# Designing a minibinder for an arginine-rich face of a fish galectin

How does a small protein settle onto a surface crowded with positive charge? The site on this galectin from Euacanthomorphacea is lined with arginines, interspersed with acidic groups, exposed backbone and hydrophobic patches. A binder has to accommodate all of these while paying for the water it displaces. Every structure and change in binding described here is computed by a model, not measured.

The target sequence is: MADRDPVAADDRKRWDVLQRGGGDQHRKSDGHHGPRSPEQNTQTELSVPFRGHIAGGMQLGKKIIVVGAVDPRPDRFYIGLTCGCGTSRAPPSDVALEIGVRFRDRQVLRRARVSGTWGEIERGVPFFPFIRDQPFKIEICCERSRFRVLVDGQQLFDFYHRVTSLKDIDTLWINGSVSIAKLG

The starting binder, 65 residues with three helices, is: MSEPEDTWEARWDREDREEGLPPAGSSLYTEAEWERRDEEQVERLEAILGAFGRNLRERLERRRR

Co-folded model of the target and the binder:
């Protein structure tokens, strides 16, 4: 079986950050501060709720990495991969993957929205890895037919693509009882 | 106006209610209950994942306070 061939890591991504509320950031017409790099922005501007652009969209072999921590008294959080940015609080008509983590009953809920219609939830996981007040690393690996999701290096679930135009999947959402330390 | 159903949070709240879960946003557990749930979860992770779960237990015990 030759499905395990992720694309080589030649296309290292830098995150473009849209988390600056409404797009009305500081307004210096010219003469900005010096050059700005994505790394300079990550530590102080990765607040939740987060919505960021995936440069070039998803593609075969691409991996989204979320390093964060669960709040001390969590209820839920979610991570979304969407086509376009919707509104500040509402998802767009196409959501390639929504991962919902619900602490009350330790569920990891996955679904997609296609042309405005939400699909069925997938729930089974071999374990629930998220513990309050503890760090985690989520990897979302884009494979030919599915997303493969690992937490702290352990595979948690697969999710077959419902939104198939991968490059259109260009927005990452993170919200809820979680903080973000690093995105990759 | 039915705009609340269009947000992530509104949909989640409605679905939780339909599943019979307590309302979101309130503290559901005392600190002692949270600690018990942490222990249960770590025990399960050790049972399923071995060394990964044990490393997690060690981190939890170092970092809780």
């Amino acid at each position: 079986m030759a499905d395990r061939d992720p694309v080589a890591a030649d296309d290292r991504k830098r995150w473009d950050v849209l988390q600056r509320g409404g797009g009305d950031q500081h307004r210096k017409s010219d003469g900005h501060h010096g050059p700005r790099s994505p790394e300079q922005n990550t530590q102080t501007e990765l607040s939740v709720p987060f919505r960021g652009h995936i440069a070039g969209g998803m593609q075969l072999g691409k991996k989204i990495i979320v390093v964060g921590a669960v709040d001390p008294r969590p209820d839920r959080f979610y991570i979304g991969l969407t086509c376009g940015c919707g509104t500040s609080r509402a998802p767009p008509s196409d959501v390639a993957l929504e991962i919902g983590v619900r602490f009350r009953d330790r569920q990891v809920l996955r679904r997609a929205r296609v042309s405005g219609t939400w699909g069925e939830i997938e729930r089974g996981v071999p374990f629930f890895p998220f513990i309050r007040d503890q760090p985690f690393k989520i990897e979302i690996c884009c494979e030919r037919s599915r997303f493969r999701v690992l937490v702290d290096g352990q595979q948690l679930f697969d999710f077959y693509h419902r939104v198939t135009s991968l490059k259109d999947i260009d927005t990452l959402w993170i919200n809820g009882s979680v903080s973000i330390a690093k995105l990759g | 106006m039915s705009e609340p159903e269009d947000t992530w949070e509104a949909r989640w709240d409605r679905e939780d209610r339909e599943e019979g879960l307590p309302p979101a946003g309130s503290s559901l557990y005392t600190e002692a209950e949270w600690e018990r749930r942490d222990e249960e979860q770590v025990e399960r992770l050790e049972a399923i994942l071995g060394a990964f779960g044990r490393n997690l237990r060690e981190r939890l015990e170092r970092r809780r306070r």

Each candidate mutates the current lead, the best binder up to that point.

## Helix 1 and the central loop

What happens with glutamate in place of Asp16 and arginine in place of Glu40?

The pair is predicted to be harmless, and the starting design remains the current lead. In helix 1, Asp16 forms salt bridges with the target's Arg76, Arg102 and Arg104, and the longer glutamate keeps those to Arg76 and Arg102. In helix 2, Glu40 only grazes the target's Arg106, and arginine finds no lasting partner. Neither lost contact appears essential.

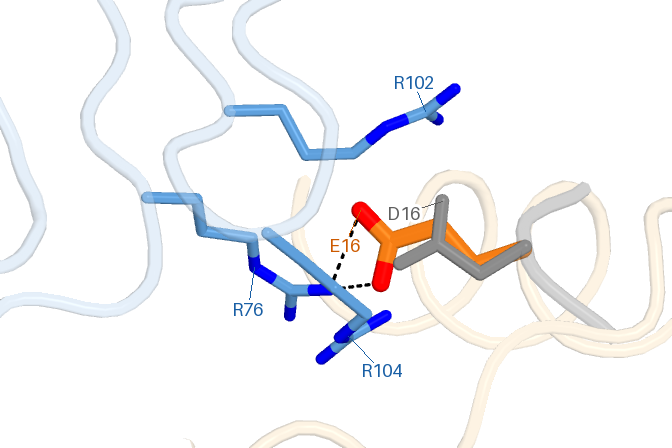
Glutamate in place of Asp16 near the target's Arg76, Arg102 and Arg104, with the old side chain gray, the new one orange and target residues blue. Here and below, any dashes link polar atoms that lie close in one sampled model; the text counts only contacts that most of the models share.

How does the binder fare with aspartate in place of Ser27 and phenylalanine in place of Tyr29?

These loop mutations are predicted to improve binding, and both enter the current lead. Ser27 has no stable contact, whereas aspartate forms a salt bridge with the target's Arg73. Tyr29 hydrogen-bonds to the backbone of the target's Arg104; phenylalanine, lacking the hydroxyl, lies against that arginine while its own backbone bonds to Arg73. Together they plausibly anchor the loop better, though their shares cannot be separated.

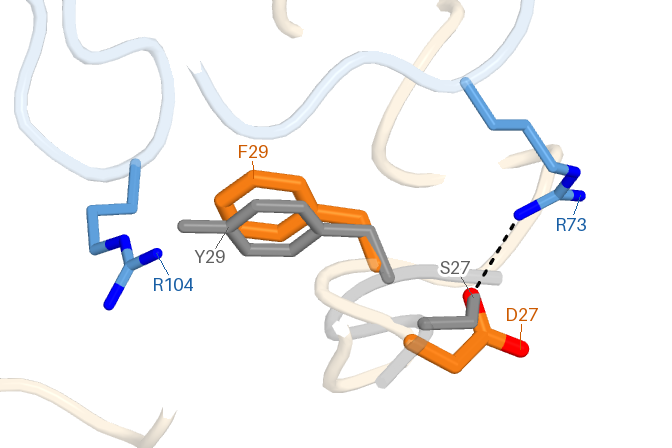
Phenylalanine in place of Tyr29 and aspartate in place of Ser27, with the target's Arg73 and Arg104.

What about aspartate in place of Trp8 and glutamine in place of Ala24?

Predicted binding is about the same, so neither is kept. Trp8, in helix 1, covers a broad target patch including Tyr78, Pro91, Val95 and Trp173. Aspartate retains contact with Pro91 and Trp173 and a backbone bond to Arg89, but brings its charge near the target's Glu98. Meanwhile, Gln24 in the loop reaches the target's Arg76, and the binder's Trp12 picks up Trp173. These additions may offset the missing ring.

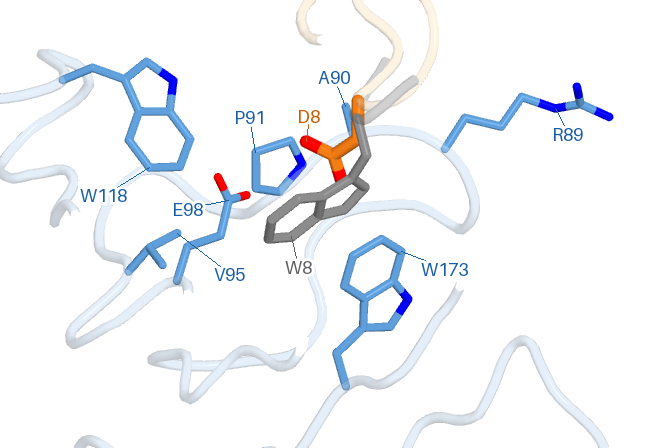
Aspartate in place of Trp8, with target residues including Arg89, Pro91, Val95, Glu98 and Trp173.

What follows from tryptophan in place of Arg11, alanine in place of Glu15, valine in place of Leu21 and serine in place of Asp38?

The result is a predicted loss, and the candidate is dropped. Helix 1 gives up the salt bridges from Arg11 to the target's Glu98 and from Glu15 to its Arg111, while helix 2 loses the one from Asp38 to its Arg132. In the loop, valine touches the target's Arg102 but no longer Arg104. The new tryptophan rests on the target's Pro91, Pro92, Val95 and Trp118, and the binder shifts position. The added nonpolar contact apparently cannot replace the charge pairing.

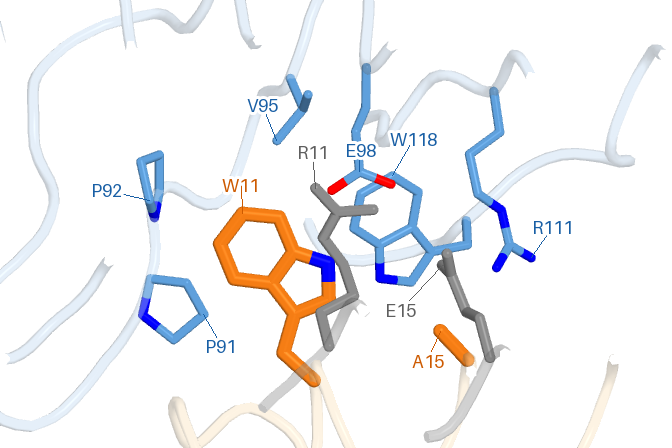
Tryptophan in place of Arg11 and alanine in place of Glu15 near the target's Glu98, Arg111 and Trp118, with the old binder laid onto the new pose.

## Helix 2 and its flanking loops

What is the effect of alanine in place of Gly25, phenylalanine in place of Arg37, glutamate in place of Leu49 and valine in place of Leu56?

This set is predicted to impair binding severely and is discarded. Arg37, in helix 2, hydrogen-bonds to the backbone of the target's Phe103 and, through its own backbone, to Arg106; phenylalanine merely leans on Arg106. In the loops, Ala25 lacks glycine's backbone bond to the target's Asp75, and Glu49 abandons leucine's hydrophobic contact with its Phe127. Val56, in helix 3, still meets the target's Ile131. With several anchors gone, no single mutation can take the blame.

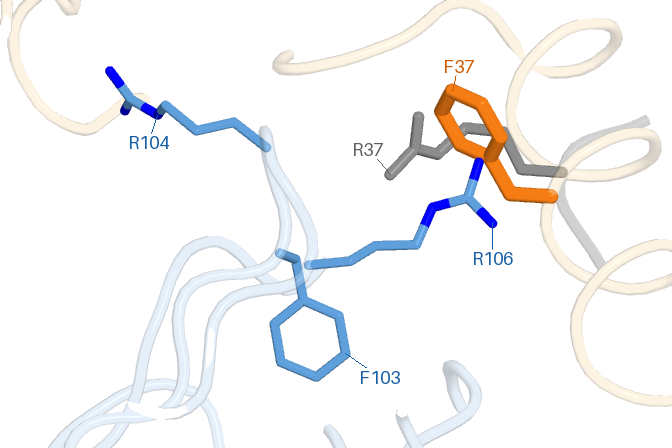
Phenylalanine in place of Arg37, with the target's Phe103, Arg104 and Arg106.

And with isoleucine in place of Phe29 and leucine in place of Arg37?

By the model, this candidate is less likely to bind, so the current lead stands. Leucine loses the hydrogen bonds of Arg37, and isoleucine loses both the packing against the target's Arg104 and the backbone bond to its Arg73. Neighbouring loop residues 25, 27 and 28 also lose contacts. Although Arg37 sits near the target's like-charged Arg106, its hydrogen bonds may outweigh that repulsion.

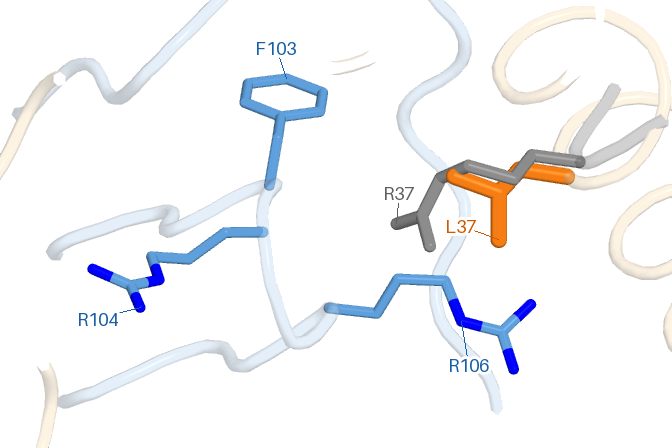
Leucine in place of Arg37, with the target's Phe103, Arg104 and Arg106.

How do methionine in place of Leu28 and aspartate in place of Glu40 compare?

They make little predicted difference and are not retained. Methionine lies against the target's Arg104 as leucine does. In the current lead, Glu40 forms a salt bridge with the target's Arg106, and aspartate does likewise. Both swaps preserve the chemistry, which probably explains the tie.

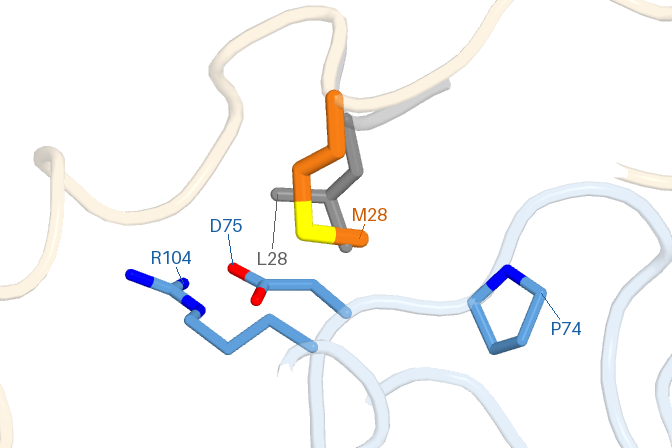
Methionine in place of Leu28, with the target's Pro74, Asp75 and Arg104.

What comes of glycine in place of Pro22 and lysine in place of Glu31?

The combination is predicted to be harmless, leaving the current lead unchanged. In the loop, glycine trades proline's packing on the target's Arg104 for a backbone hydrogen bond, and the binder's Pro23 adds another. At the start of helix 2, lysine forfeits the salt bridges of Glu31 to the target's Arg73 and Arg132. Either the new bonds compensate or those bridges contribute little.

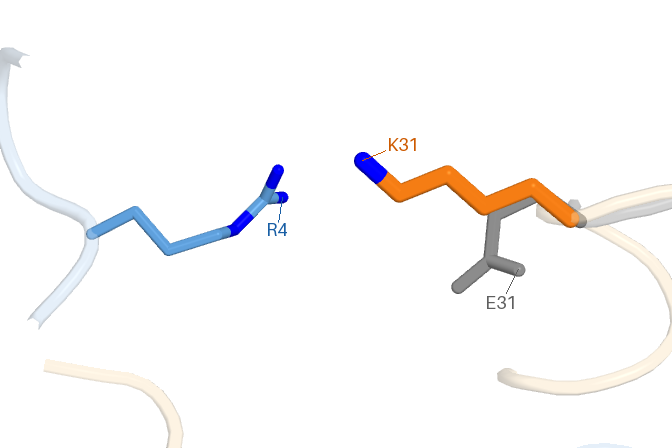
Lysine in place of Glu31, with the target's Arg4 and the old binder laid onto the new pose.

## Helix 3 and contacts across the site

What changes with leucine in place of Ala24 and lysine in place of Leu56?

The pair is predicted to strengthen binding and joins the current lead. Leu24 packs against the target's Arg76, which alanine hardly reaches. In helix 3, Lys56 preserves leucine's contact with the target's Ile131 while adding a salt bridge to Asp152 and backbone-mediated hydrogen bonds with Gln134 and Pro135. Lysine seems suited to this spot because a nonpolar stem carries its charged tip. The binder's Asp13 loses its bridge to the target's Arg76, but the balance is favorable.

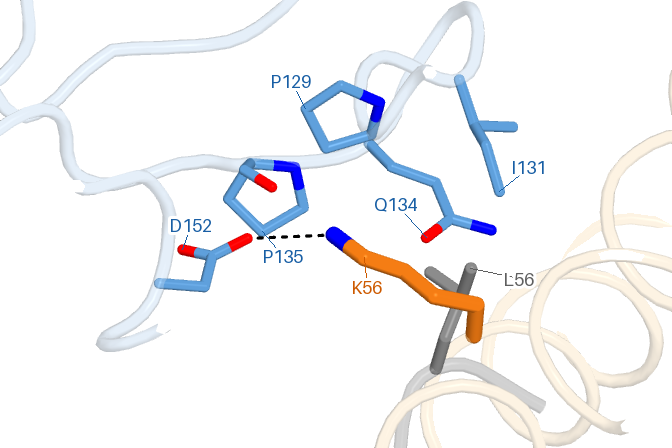
Lysine in place of Leu56, with the target's Pro129, Ile131, Gln134, Pro135 and Asp152.

What about glutamate in place of Asp6, asparagine in place of Asp16, serine in place of Thr30 and proline in place of Gly50?

Together they give a predicted gain, and all four are carried forward. Asn16 replaces salt bridges to the target's Arg76 and Arg102 with hydrogen bonds. Loop positions 6 and 30 only brush the target before and after, and position 50 has no steady contact. Proline might stiffen the start of helix 3, where the binder's Phe52 now reaches the target's Phe127, but the contacts do not clearly explain the result.

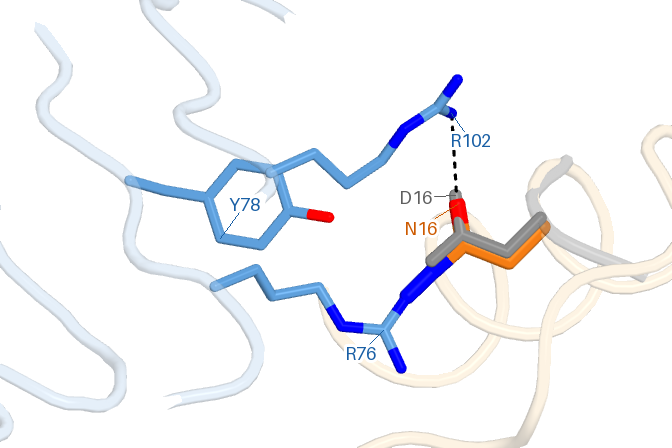
Asparagine in place of Asp16, with the target's Arg76, Tyr78 and Arg102.

How does the model treat glutamine in place of Glu5 and aspartate in place of Glu31?

It predicts essentially unchanged binding, and neither is adopted. Gln5, near the binder's N terminus, gains a hydrogen bond to the target's Arg113. The shorter Asp31 keeps the bridge to the target's Arg73 but loses Arg132, which pairs with the binder's Glu35. A neighbouring acid seems able to stand in.

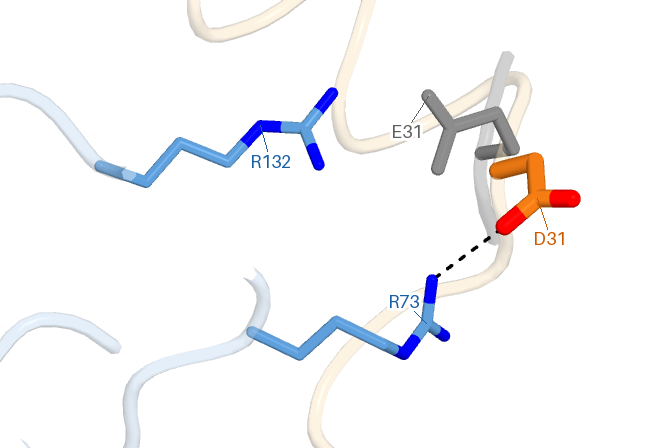
Aspartate in place of Glu31, with the target's Arg73 and Arg132.

What happens with asparagine in place of Glu19, alanine in place of Leu24, serine in place of Asp27 and leucine in place of Lys56?

A large predicted loss rules this candidate out. Asn19, in helix 1, surrenders the salt bridges to the target's Arg102 and Arg123. The other mutations restore starting residues, removing the packing on the target's Arg76, the bridge to its Arg73 and the polar network around its Asp152. This supports the value of these contacts as a group, without ranking them.

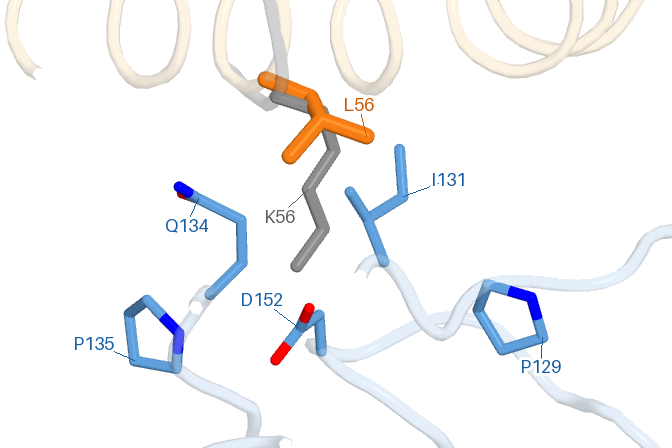
Leucine in place of Lys56, with the target's Pro129, Ile131, Gln134, Pro135 and Asp152.

## The loop glycine and the middle of helix 2

What results from tyrosine in place of Gly25 and glutamate in place of Asp38?

They are predicted to be very harmful and are rejected. In the current lead, Gly25 bonds through its backbone to the target's Asp75, and Asp38 pairs with its Arg132. The model cannot place the mutant reliably, so its contacts are unknown. A bulky ring may crowd the loop, but the longer acid could also contribute.

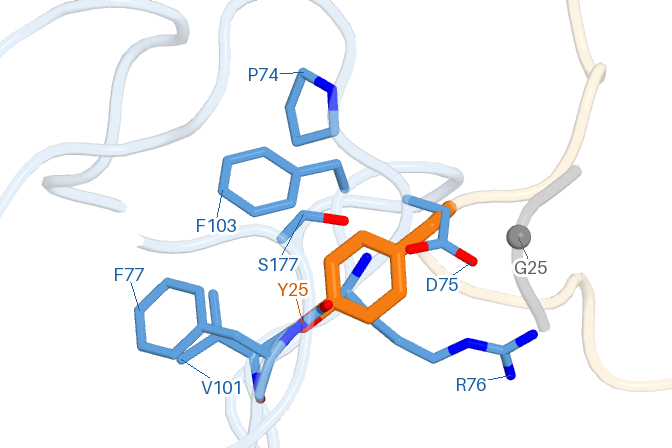
Tyrosine in place of Gly25 near the target's Pro74, Asp75, Arg76 and Phe103, with the variant laid onto the earlier design's pose.

What do lysine in place of Glu5 and arginine in place of Asp38 do?

They are predicted to weaken binding, and the current lead stays. Position 5 barely meets the target in either form. Arg38 contacts the target's Ile131 and hydrogen-bonds to the backbone of its Arg132, but a salt bridge gives way to neighbouring positive charges. That reversal is the likelier cause, even though the binder's Glu35 pairs with the target's Arg132.

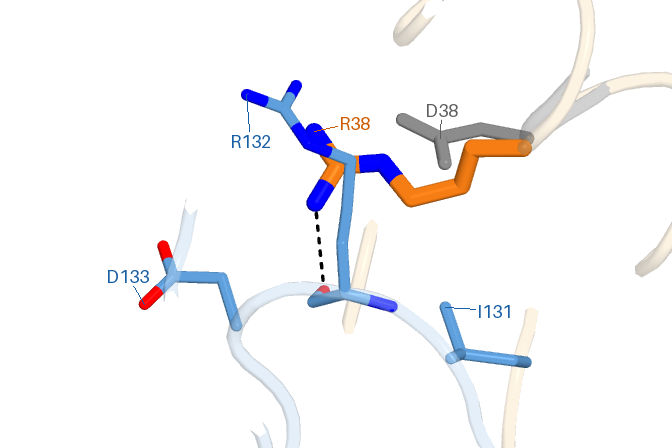
Arginine in place of Asp38, with the target's Ile131, Arg132 and Asp133.

How does the binder respond to arginine in place of Gly25 and alanine in place of Gln41?

The pair is predicted to impair binding and is set aside. Arg25 preserves the backbone bond to the target's Asp75, so a large side chain need not break it. Ala41 still touches the target's Ile131 but cannot make glutamine's hydrogen bonds to the backbone of Phe128 and Phe130. Their loss is the most visible explanation, though not an isolated one.

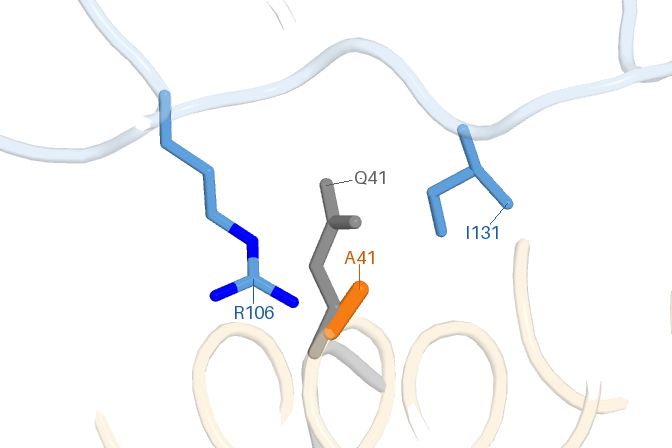
Alanine in place of Gln41, with the target's Arg106 and Ile131 and the old binder laid onto the new pose.

## What this target wants from a binder

The best design overall carries Glu6, Asn16, Leu24, Asp27, Phe29, Ser30, Pro50 and Lys56. It is predicted to bind much better than the start, with a confidently modelled interface.

Its sequence is: MSEPEETWEARWDRENREEGLPPLGSDLFSEAEWERRDEEQVERLEAILPAFGRNKRERLERRRR

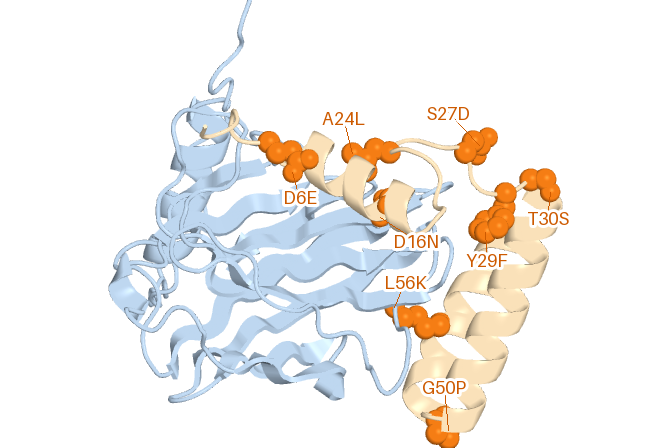
The final complex, with the target pale blue, the binder pale orange and side chains that differ from the start as orange spheres.

The predictions favor acids at binder positions 15, 19, 27 and 38, facing the target's Arg111, Arg102 and Arg123, Arg73, and Arg132, respectively. They also favor positive residues opposite the target's acids: Arg11 at Glu98 and Lys56 at Asp152. More negative charge is not always needed, since binder position 16 accepts asparagine and position 31 tolerates lysine.

The binder's Arg37 and Gln41 supply hydrogen bonds to exposed target backbone. Its Leu24, Phe29 and Leu49 provide nonpolar packing against the target's Arg76, Arg104 and Phe127, while the broad contact of its Trp8 appears more replaceable.

The model's results argue against hydrophobic replacements for the binder's Arg37, shortening Gln41, or changing Gly25 or Asp38, as every such candidate is predicted to bind less well. Because the mutations come in groups, these preferences are inferences about each position.